# Side-chain chemistry in a minibinder against a cyanobacterial synthase

A helical surface that mixes aromatic and aliphatic side chains with charged ones poses a double problem: a binder must cover the nonpolar groups without stranding the charges away from water. Here that surface belonged to an isopropylmalate/homocitrate/citramalate synthase from Cyanophyceae, possibly a single domain of it.

Target sequence: MSQNNRELEQFLYPSTPYRGEFTPEKLLFHANLQQFARQVEYLCALETGGNITAEEAFQQMNHLWKDLKHSRQALGWQGED

Starting minibinder, 93 residues: GISKKDLIKIIQALMDGDLSKEELLKNYSKKDLKRIAMHIIKKLPKAIEKNGSFDSPEVKRYKKLAAKILGVDDPEDVLEIIDELFEKLEKIN

Modelled complex:
């Protein structure tokens, strides 16, 4: 009953291979960290291209970081292995 | 401000240990410090994901660079050091 849902999620939301121990909290954080990294790269490209200022890029990155930080705290994960 | 080419050279000098934190603070504007921090914030998560580890040599180098900018001696948690970069640099002009 639920096996097709797992395959559909992998198809829709591919992630970088995880090399560490198997914990759901680490996998979810790792996916969120990958998304943060992509968003930060985009903001850096906008700043480089002159579309936003360095200060605005910094502030937007800070906002994204606070969202990631709240996600980590909600998962209860305190640090790196 | 400094050019983007010069920013990359400064970051490399900091990573290699050729530029001290005292020299950094004396010679560069607060805007330039924010640009250096944004470089770290771009690179450190990518290094973690690329290497699949919080302890790889590349991740440790960026963690050390961030610690130098913050003036801390022994950062324990790589994610907390990013948090401190945002908190401390948000308060400067």
């Amino acid at each position: 009953m639920s096996q097709n849902n797992r395959e559909l999620e992998q198809f829709l939301y591919p992630s970088t291979p995880y090399r560490g121990e198997f914990t759901p909290e680490k996998l979810l954080f790792h996916a969120n960290l990958q998304q943060f990294a992509r968003q930060v790269e985009y903001l850096c490209a906008l700043e480089t291209g002159g579309n936003i200022t360095a200060e605005e890029a910094f502030q937007q990155m800070n906002h994204l970081w606070k969202d990631l930080k709240h996600s980590r705290q909600a998962l209860g994960w305190q640090g790196e292995d | 401000g400094i050019s983007k080419k010069d920013l990359i050279k400064i970051i490399q000098a900091l990573m290699d240990g050729d530029l001290s934190k005292e020299e950094l603070l004396k010679n560069y504007s607060k805007k330039d410090l924010k640009r250096i921090a944004m470089h770290i914030i771009k690179k450190l998560p990518k290094a973690i994901e690329k290497n699949g580890s919080f302890d790889s040599p590349e991740v440790k180098r960026y963690k050390k660079l961030a610690a130098k900018i913050l003036g801390v001696d022994d950062p324990e948690d790589v994610l907390e050091i990013i948090d401190e970069l945002f908190e401390k640099l948000e308060k400067i002009n």

All structures and changes in binding were computed, and none was checked by experiment. Each variant was made from the baseline, the best design up to that point, and compared with it. Edited residues always belong to the binder.

## M38->F, D55->S, L79->D and F86->Y

Binder M38, in helix 3, lay against target A54, A57, F58 and M61, and loop residue D55 sat near target E80. In helix 5, L79 touched target F29, W65 and R72, while F86 touched target F58, M61, N62 and W65.

The calculation strongly disfavored this variant and could not place it reliably. Putting a carboxylate among aromatic rings at 79 was one plausible cost.

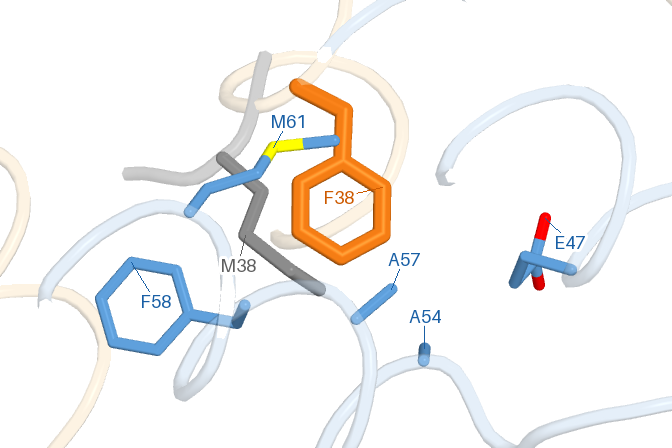
M38->F beside target E47, A54, A57, F58 and M61, with the old side chain gray, the new one orange and target residues blue. Dashes in these pictures mark polar contacts in a single prediction; some don't hold up in repeat predictions, and the text doesn't count them.

## I48->Y and F86->Y

I48, in helix 3, rested against target L33, and F86 occupied the patch between target F58 and W65.

The pair was far inferior by the score, with no dependable binding mode. Either tyrosine may have been too large or too polar for its site.

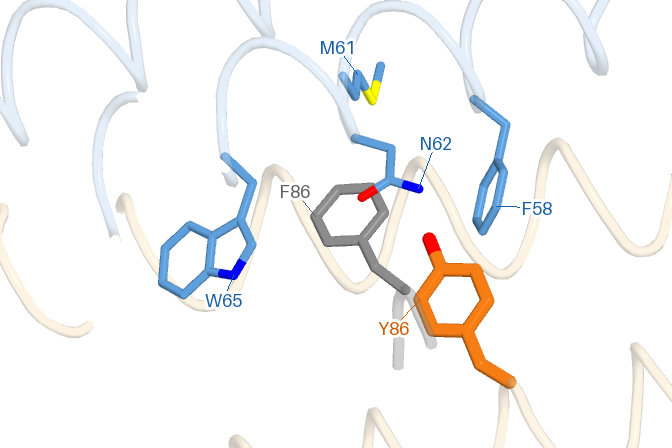
F86->Y, overlaid on the baseline pose, with target F58, M61, N62 and W65.

## L79->F

The leucine met target F29, W65 and R72.

This edit was expected to enhance affinity, and the variant became the baseline. F79 kept those partners and also reached target W77, while binder R35 gained contact with target A54. The broad, flat ring probably filled this aromatic corner more completely.

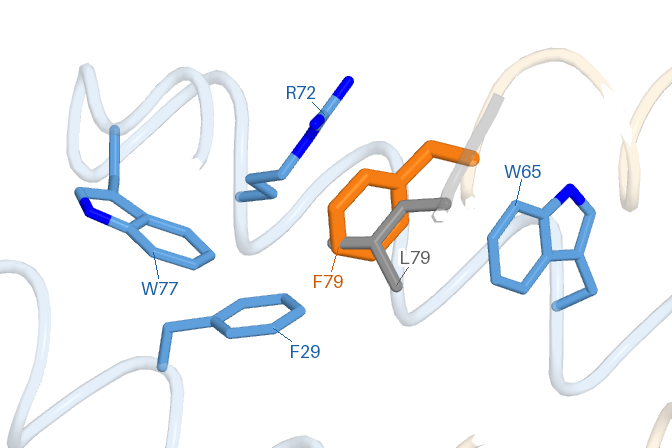
L79->F among target F29, W65, R72 and W77.

## I48->V and K63->V

I48 touched target L33, whereas K63, in helix 4, had no lasting partner in this baseline.

The variant was disfavored by the calculation. V48 still reached L33 and V63 stayed unengaged. Binder I41 and E49 lost contact with target V40 and L33, respectively, although other contacts formed. The smaller valine at 48 may have loosened the packing.

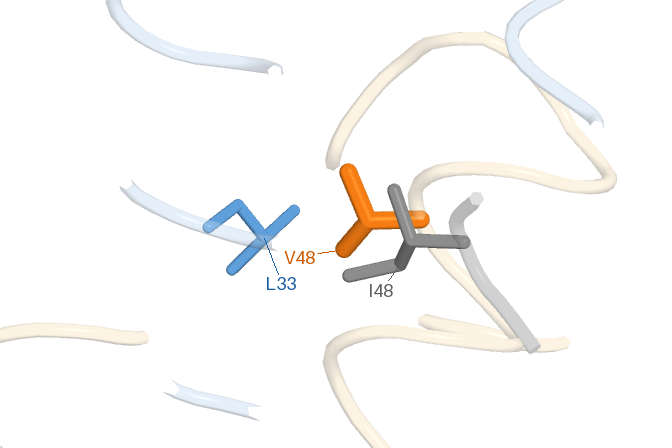
I48->V next to target L33.

## K31->E, I48->V, E49->D and I82->V

Binder K31 touched target A54, I48 touched target L33, and I82 touched target W65. E49 hydrogen-bonded to target H30 and lay along L33 and Q34.

Predicted affinity fell sharply. The binder moved, and D49 had only a hydrogen bond to target Q34; the other edited positions kept their partners. Shortening several side chains together may have spoiled the fit.

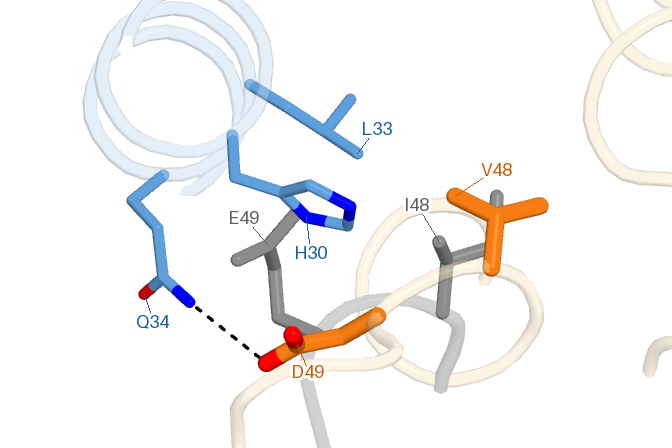
E49->D and I48->V with target H30, L33 and Q34.

## F54->N, F79->K, D83->E and F86->L

Loop residue F54 touched target W77, and F79 and F86 filled their aromatic sites. D83, in helix 5, hydrogen-bonded to target W65 and formed a salt bridge with target K69.

By the score, the variant was far inferior. No trustworthy complex emerged, perhaps because so much aromatic surface was removed at once.

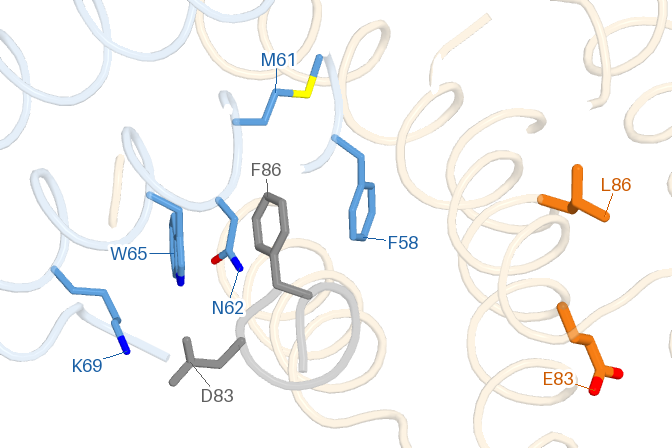
F86->L and D83->E, overlaid on the baseline pose, with target F58, M61, N62, W65 and K69.

## D83->E and L89->Q

D83 bridged target W65 and K69, and L89, farther along helix 5, covered target F58.

These edits were expected to reduce affinity greatly, and the binder's placement became uncertain. Glutamate preserved the charge but may have overshot its partners, while glutamine would have offered F58 a poorer nonpolar surface.

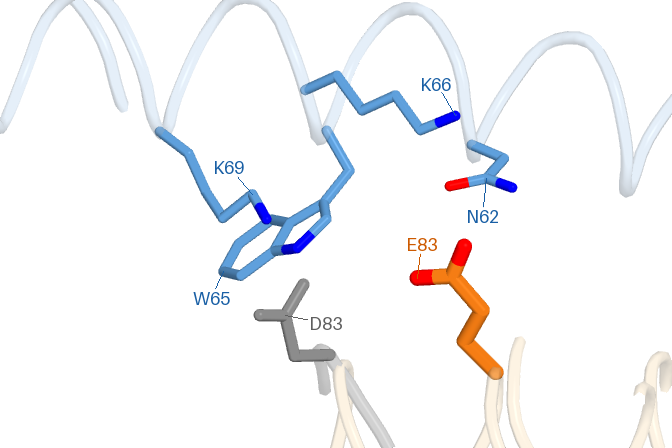
D83->E, overlaid on the baseline pose, with target N62, W65, K66 and K69.

## A37->L and F79->L

Binder A37 only grazed target F58, while F79 met target F29, W65, R72 and W77.

The calculation heavily disfavored the pair. The binder repositioned, L37 found no stable partner, and L79 retained only target F29. Since leucine at 79 had reached farther in the starting design, added bulk at 37 may have contributed.

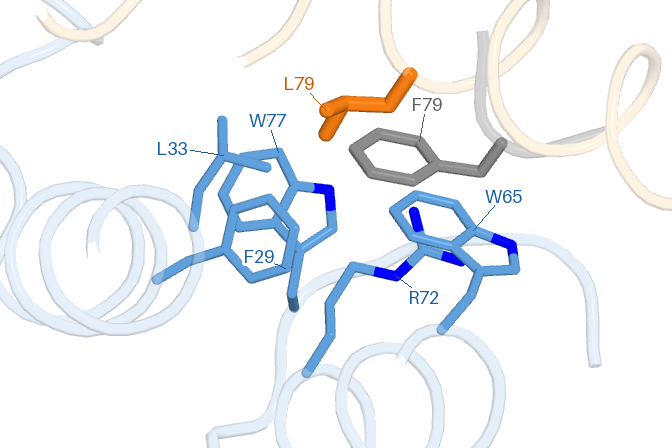
F79->L with target F29, L33, W65, R72 and W77.

## D77->G and F86->Y

Binder D77, in a loop, had no consistent target contact. F86 sat against target F58, M61, N62 and W65.

A large reduction in affinity was predicted, with no credible docking arrangement. Suspicion fell on the tyrosine hydroxyl, which is costly to bury unpaired, though glycine could also have loosened the loop.

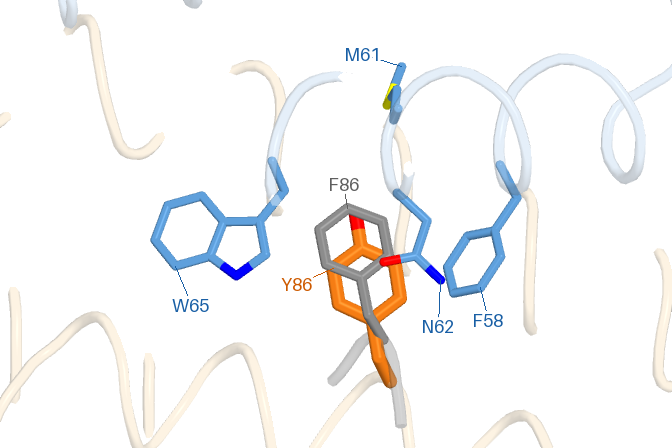
F86->Y, overlaid on the baseline pose, beside target F58, M61, N62 and W65.

## F86->Y and E90->I

F86 and E90 both touched target N62, the glutamate through a hydrogen bond.

This variant too was far inferior by the score and could not be positioned with confidence. The recurring result suggested a site unsuited to tyrosine, although F86->Y was never tested alone.

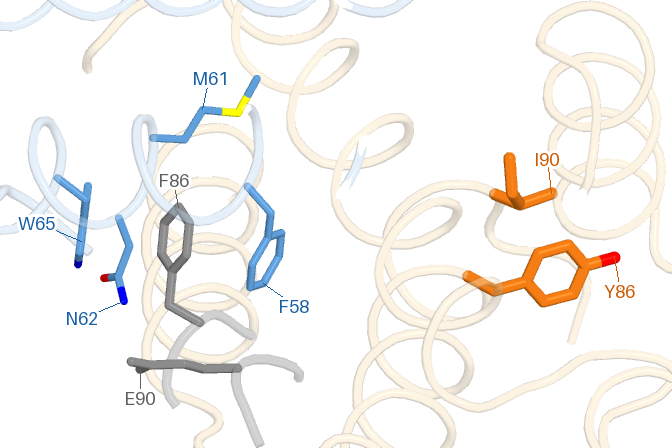
F86->Y and E90->I, overlaid on the baseline pose, with target F58, M61, N62 and W65.

## G52->I, V78->N, F79->E and L89->Y

Loop residue G52 brushed target R19, and V78 had no regular partner. F79 occupied the corner by target F29 and W65, and L89 covered target F58.

The set was strongly disfavored by the calculation. The binder settled differently, and none of the new side chains held a target contact. A charge replacing the ring at 79 was a likely contributor.

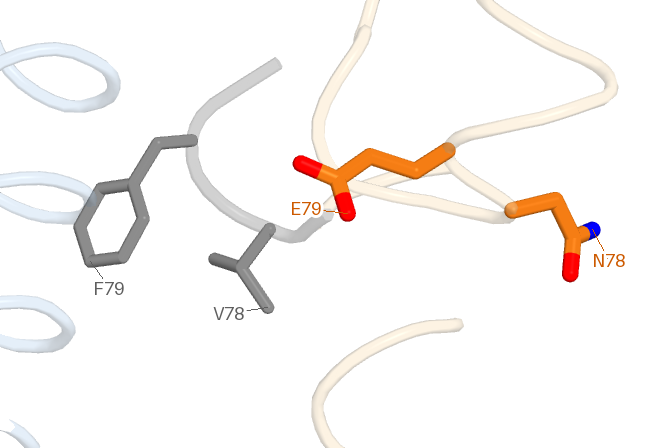
F79->E and V78->N, with the old binder overlaid on the new pose and no target residue near enough to draw.

## K34->E

K34, in helix 3, formed a salt bridge with target E55 and leaned against target F58.

The charge reversal was expected to reduce affinity. E34 still touched both residues, but the salt bridge was gone. Exchanging attraction for repulsion between carboxylates was the probable reason.

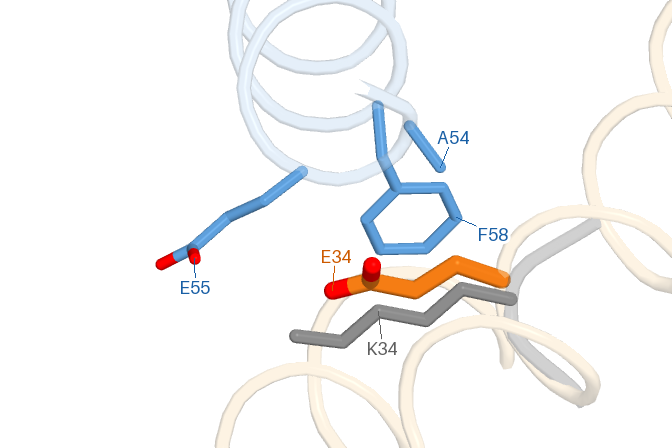
K34->E beside target A54, E55 and F58.

## K31->I and E49->L

K31 touched target A54. E49 hydrogen-bonded to target H30 and contacted L33 and Q34.

The calculation favored the pair, and both edits entered the baseline. I31 touched target A54 and E55, while L49 lay against target L33 and Q34 without the hydrogen bond. Nonpolar contact may have outweighed an exposed polar bond, but neither edit was isolated.

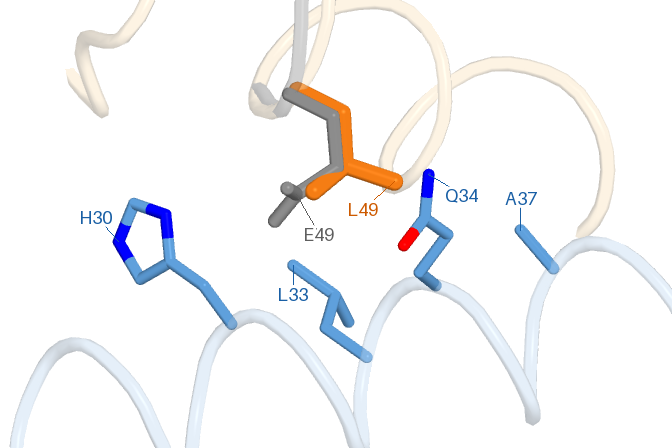
E49->L with target H30, L33, Q34 and A37.

## M38->K and F86->L

M38 spanned target A54, A57, F58 and M61, and F86 shared the last two while also touching target N62 and W65.

Affinity was expected to drop steeply. K38 left its patch for a salt bridge with target E47, and L86 no longer reached target M61. The new ion pair apparently could not repay the lost nonpolar contact.

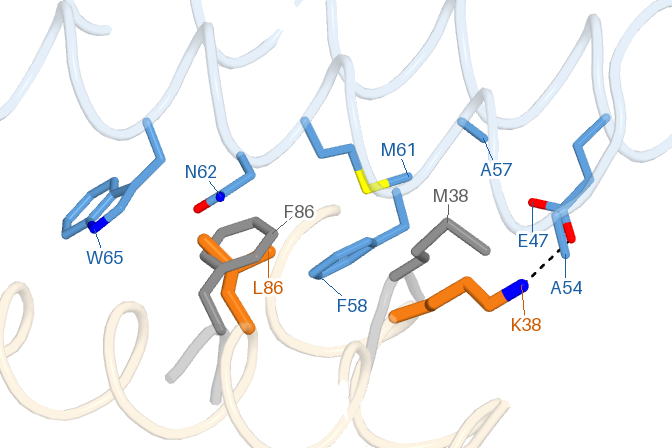
M38->K and F86->L with target E47, A54, A57, F58, M61, N62 and W65.

## D83->I

The aspartate hydrogen-bonded to target W65 and paired with target K69.

The variant was inferior by the score. I83 touched both residues but could form neither polar bond, and binder F86 lost contact with W65. Here a carboxylate seemed more useful than extra hydrocarbon.

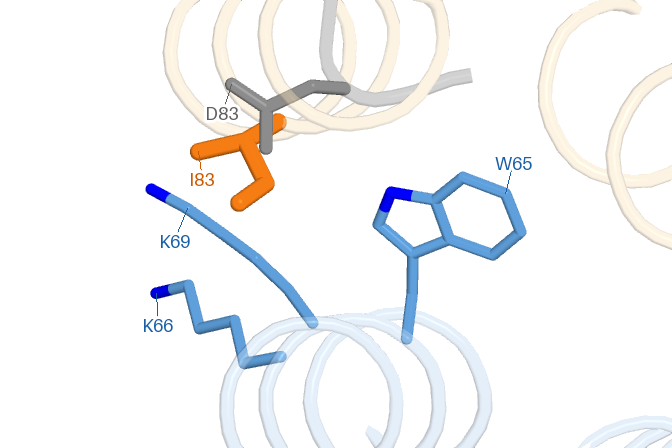
D83->I with target W65, K66 and K69.

## M38->V, K46->Q, F86->H and L89->M

M38, F86 and L89 surrounded target F58, and K46 formed a salt bridge with target E41.

The calculation disfavored this variant by a wide margin and left its binding mode unresolved. Short valine and polar histidine may have covered the hydrophobic patch poorly, and glutamine removed a complementary charge.

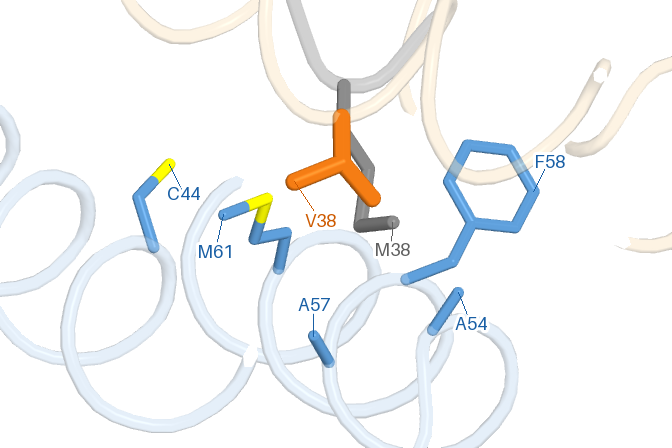
M38->V with target C44, A54, A57, F58 and M61.

## K21->R, P45->M, D77->Y and E90->D

K21, in helix 2, had no persistent partner, and P45, in helix 3, touched target L33 and F36. D77 skimmed target R72, and E90 lay at the fringe of target F58, Q59 and N62.

Together the edits were expected to enhance affinity, and all were carried forward. R21 remained unengaged, M45 met target F36 and A37, and Y77 met target E80. D90 hydrogen-bonded to target Q59, despite approaching the like charge of target E55. Replacing proline may have helped both helix geometry and packing, but the credit could not be divided.

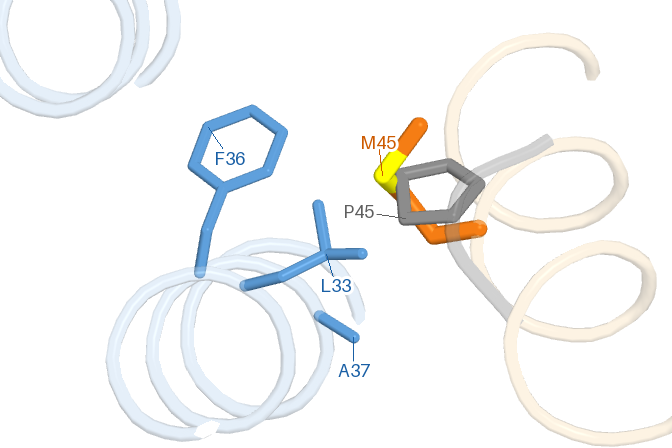
P45->M with target L33, F36 and A37.

## L49->I, F54->Y, D55->P and F86->A

L49 touched target L33 and Q34. F54 lightly contacted target L33, E80 and D81, and D55 just reached D81. F86 still filled the patch between target F58 and W65.

The variant was far inferior by the score. In the displaced complex, I49 touched target T16 and Q34, Y54 and P55 were unengaged, and A86 made only a backbone hydrogen bond to target N62. Losing the ring probably left the patch underfilled.

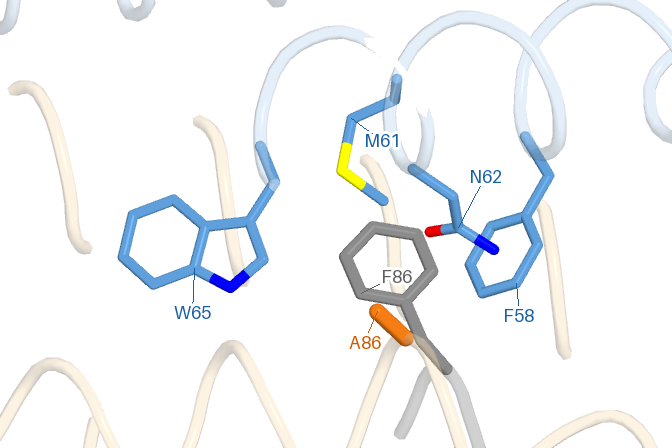
F86->A with target F58, M61, N62 and W65.

## The resulting design

The best design combined K21->R, K31->I, P45->M, E49->L, D77->Y, L79->F and E90->D. It was far superior to the start by the score, and its interface was predicted with confidence.

Final sequence: GISKKDLIKIIQALMDGDLSREELLKNYSKIDLKRIAMHIIKKLMKAILKNGSFDSPEVKRYKKLAAKILGVDDPEYVFEIIDELFEKLDKIN

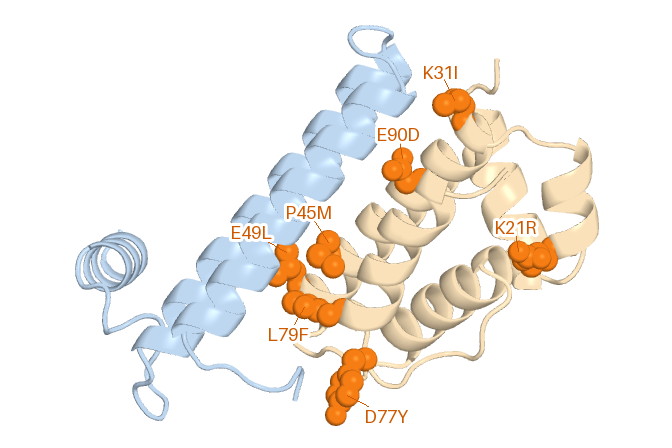
The final complex, with the target pale blue, the binder pale orange and side chains changed from the start as orange spheres.

## What this target wants

The predictions favored a nonpolar face built from binder helices 3 and 5. Phenylalanine at 79 suited target F29, W65 and R72, the clearest gain from a single edit. F86, M38 and L89 enclosed target F58, with I82 against target W65. Every variant replacing F86 or M38 fared much worse, though always with accompanying edits. Farther along, hydrophobic I41, M45 and L49 covered the target helix from L33 to V40.

Around this core, the calculation favored matched charges: lysine at 34 for target E55, and aspartate at 83 for target W65 and K69. It argued against reversing the charge at 34 or removing it at 83 and, less directly, against charges at 38 or 79 and smaller or more polar side chains at 86.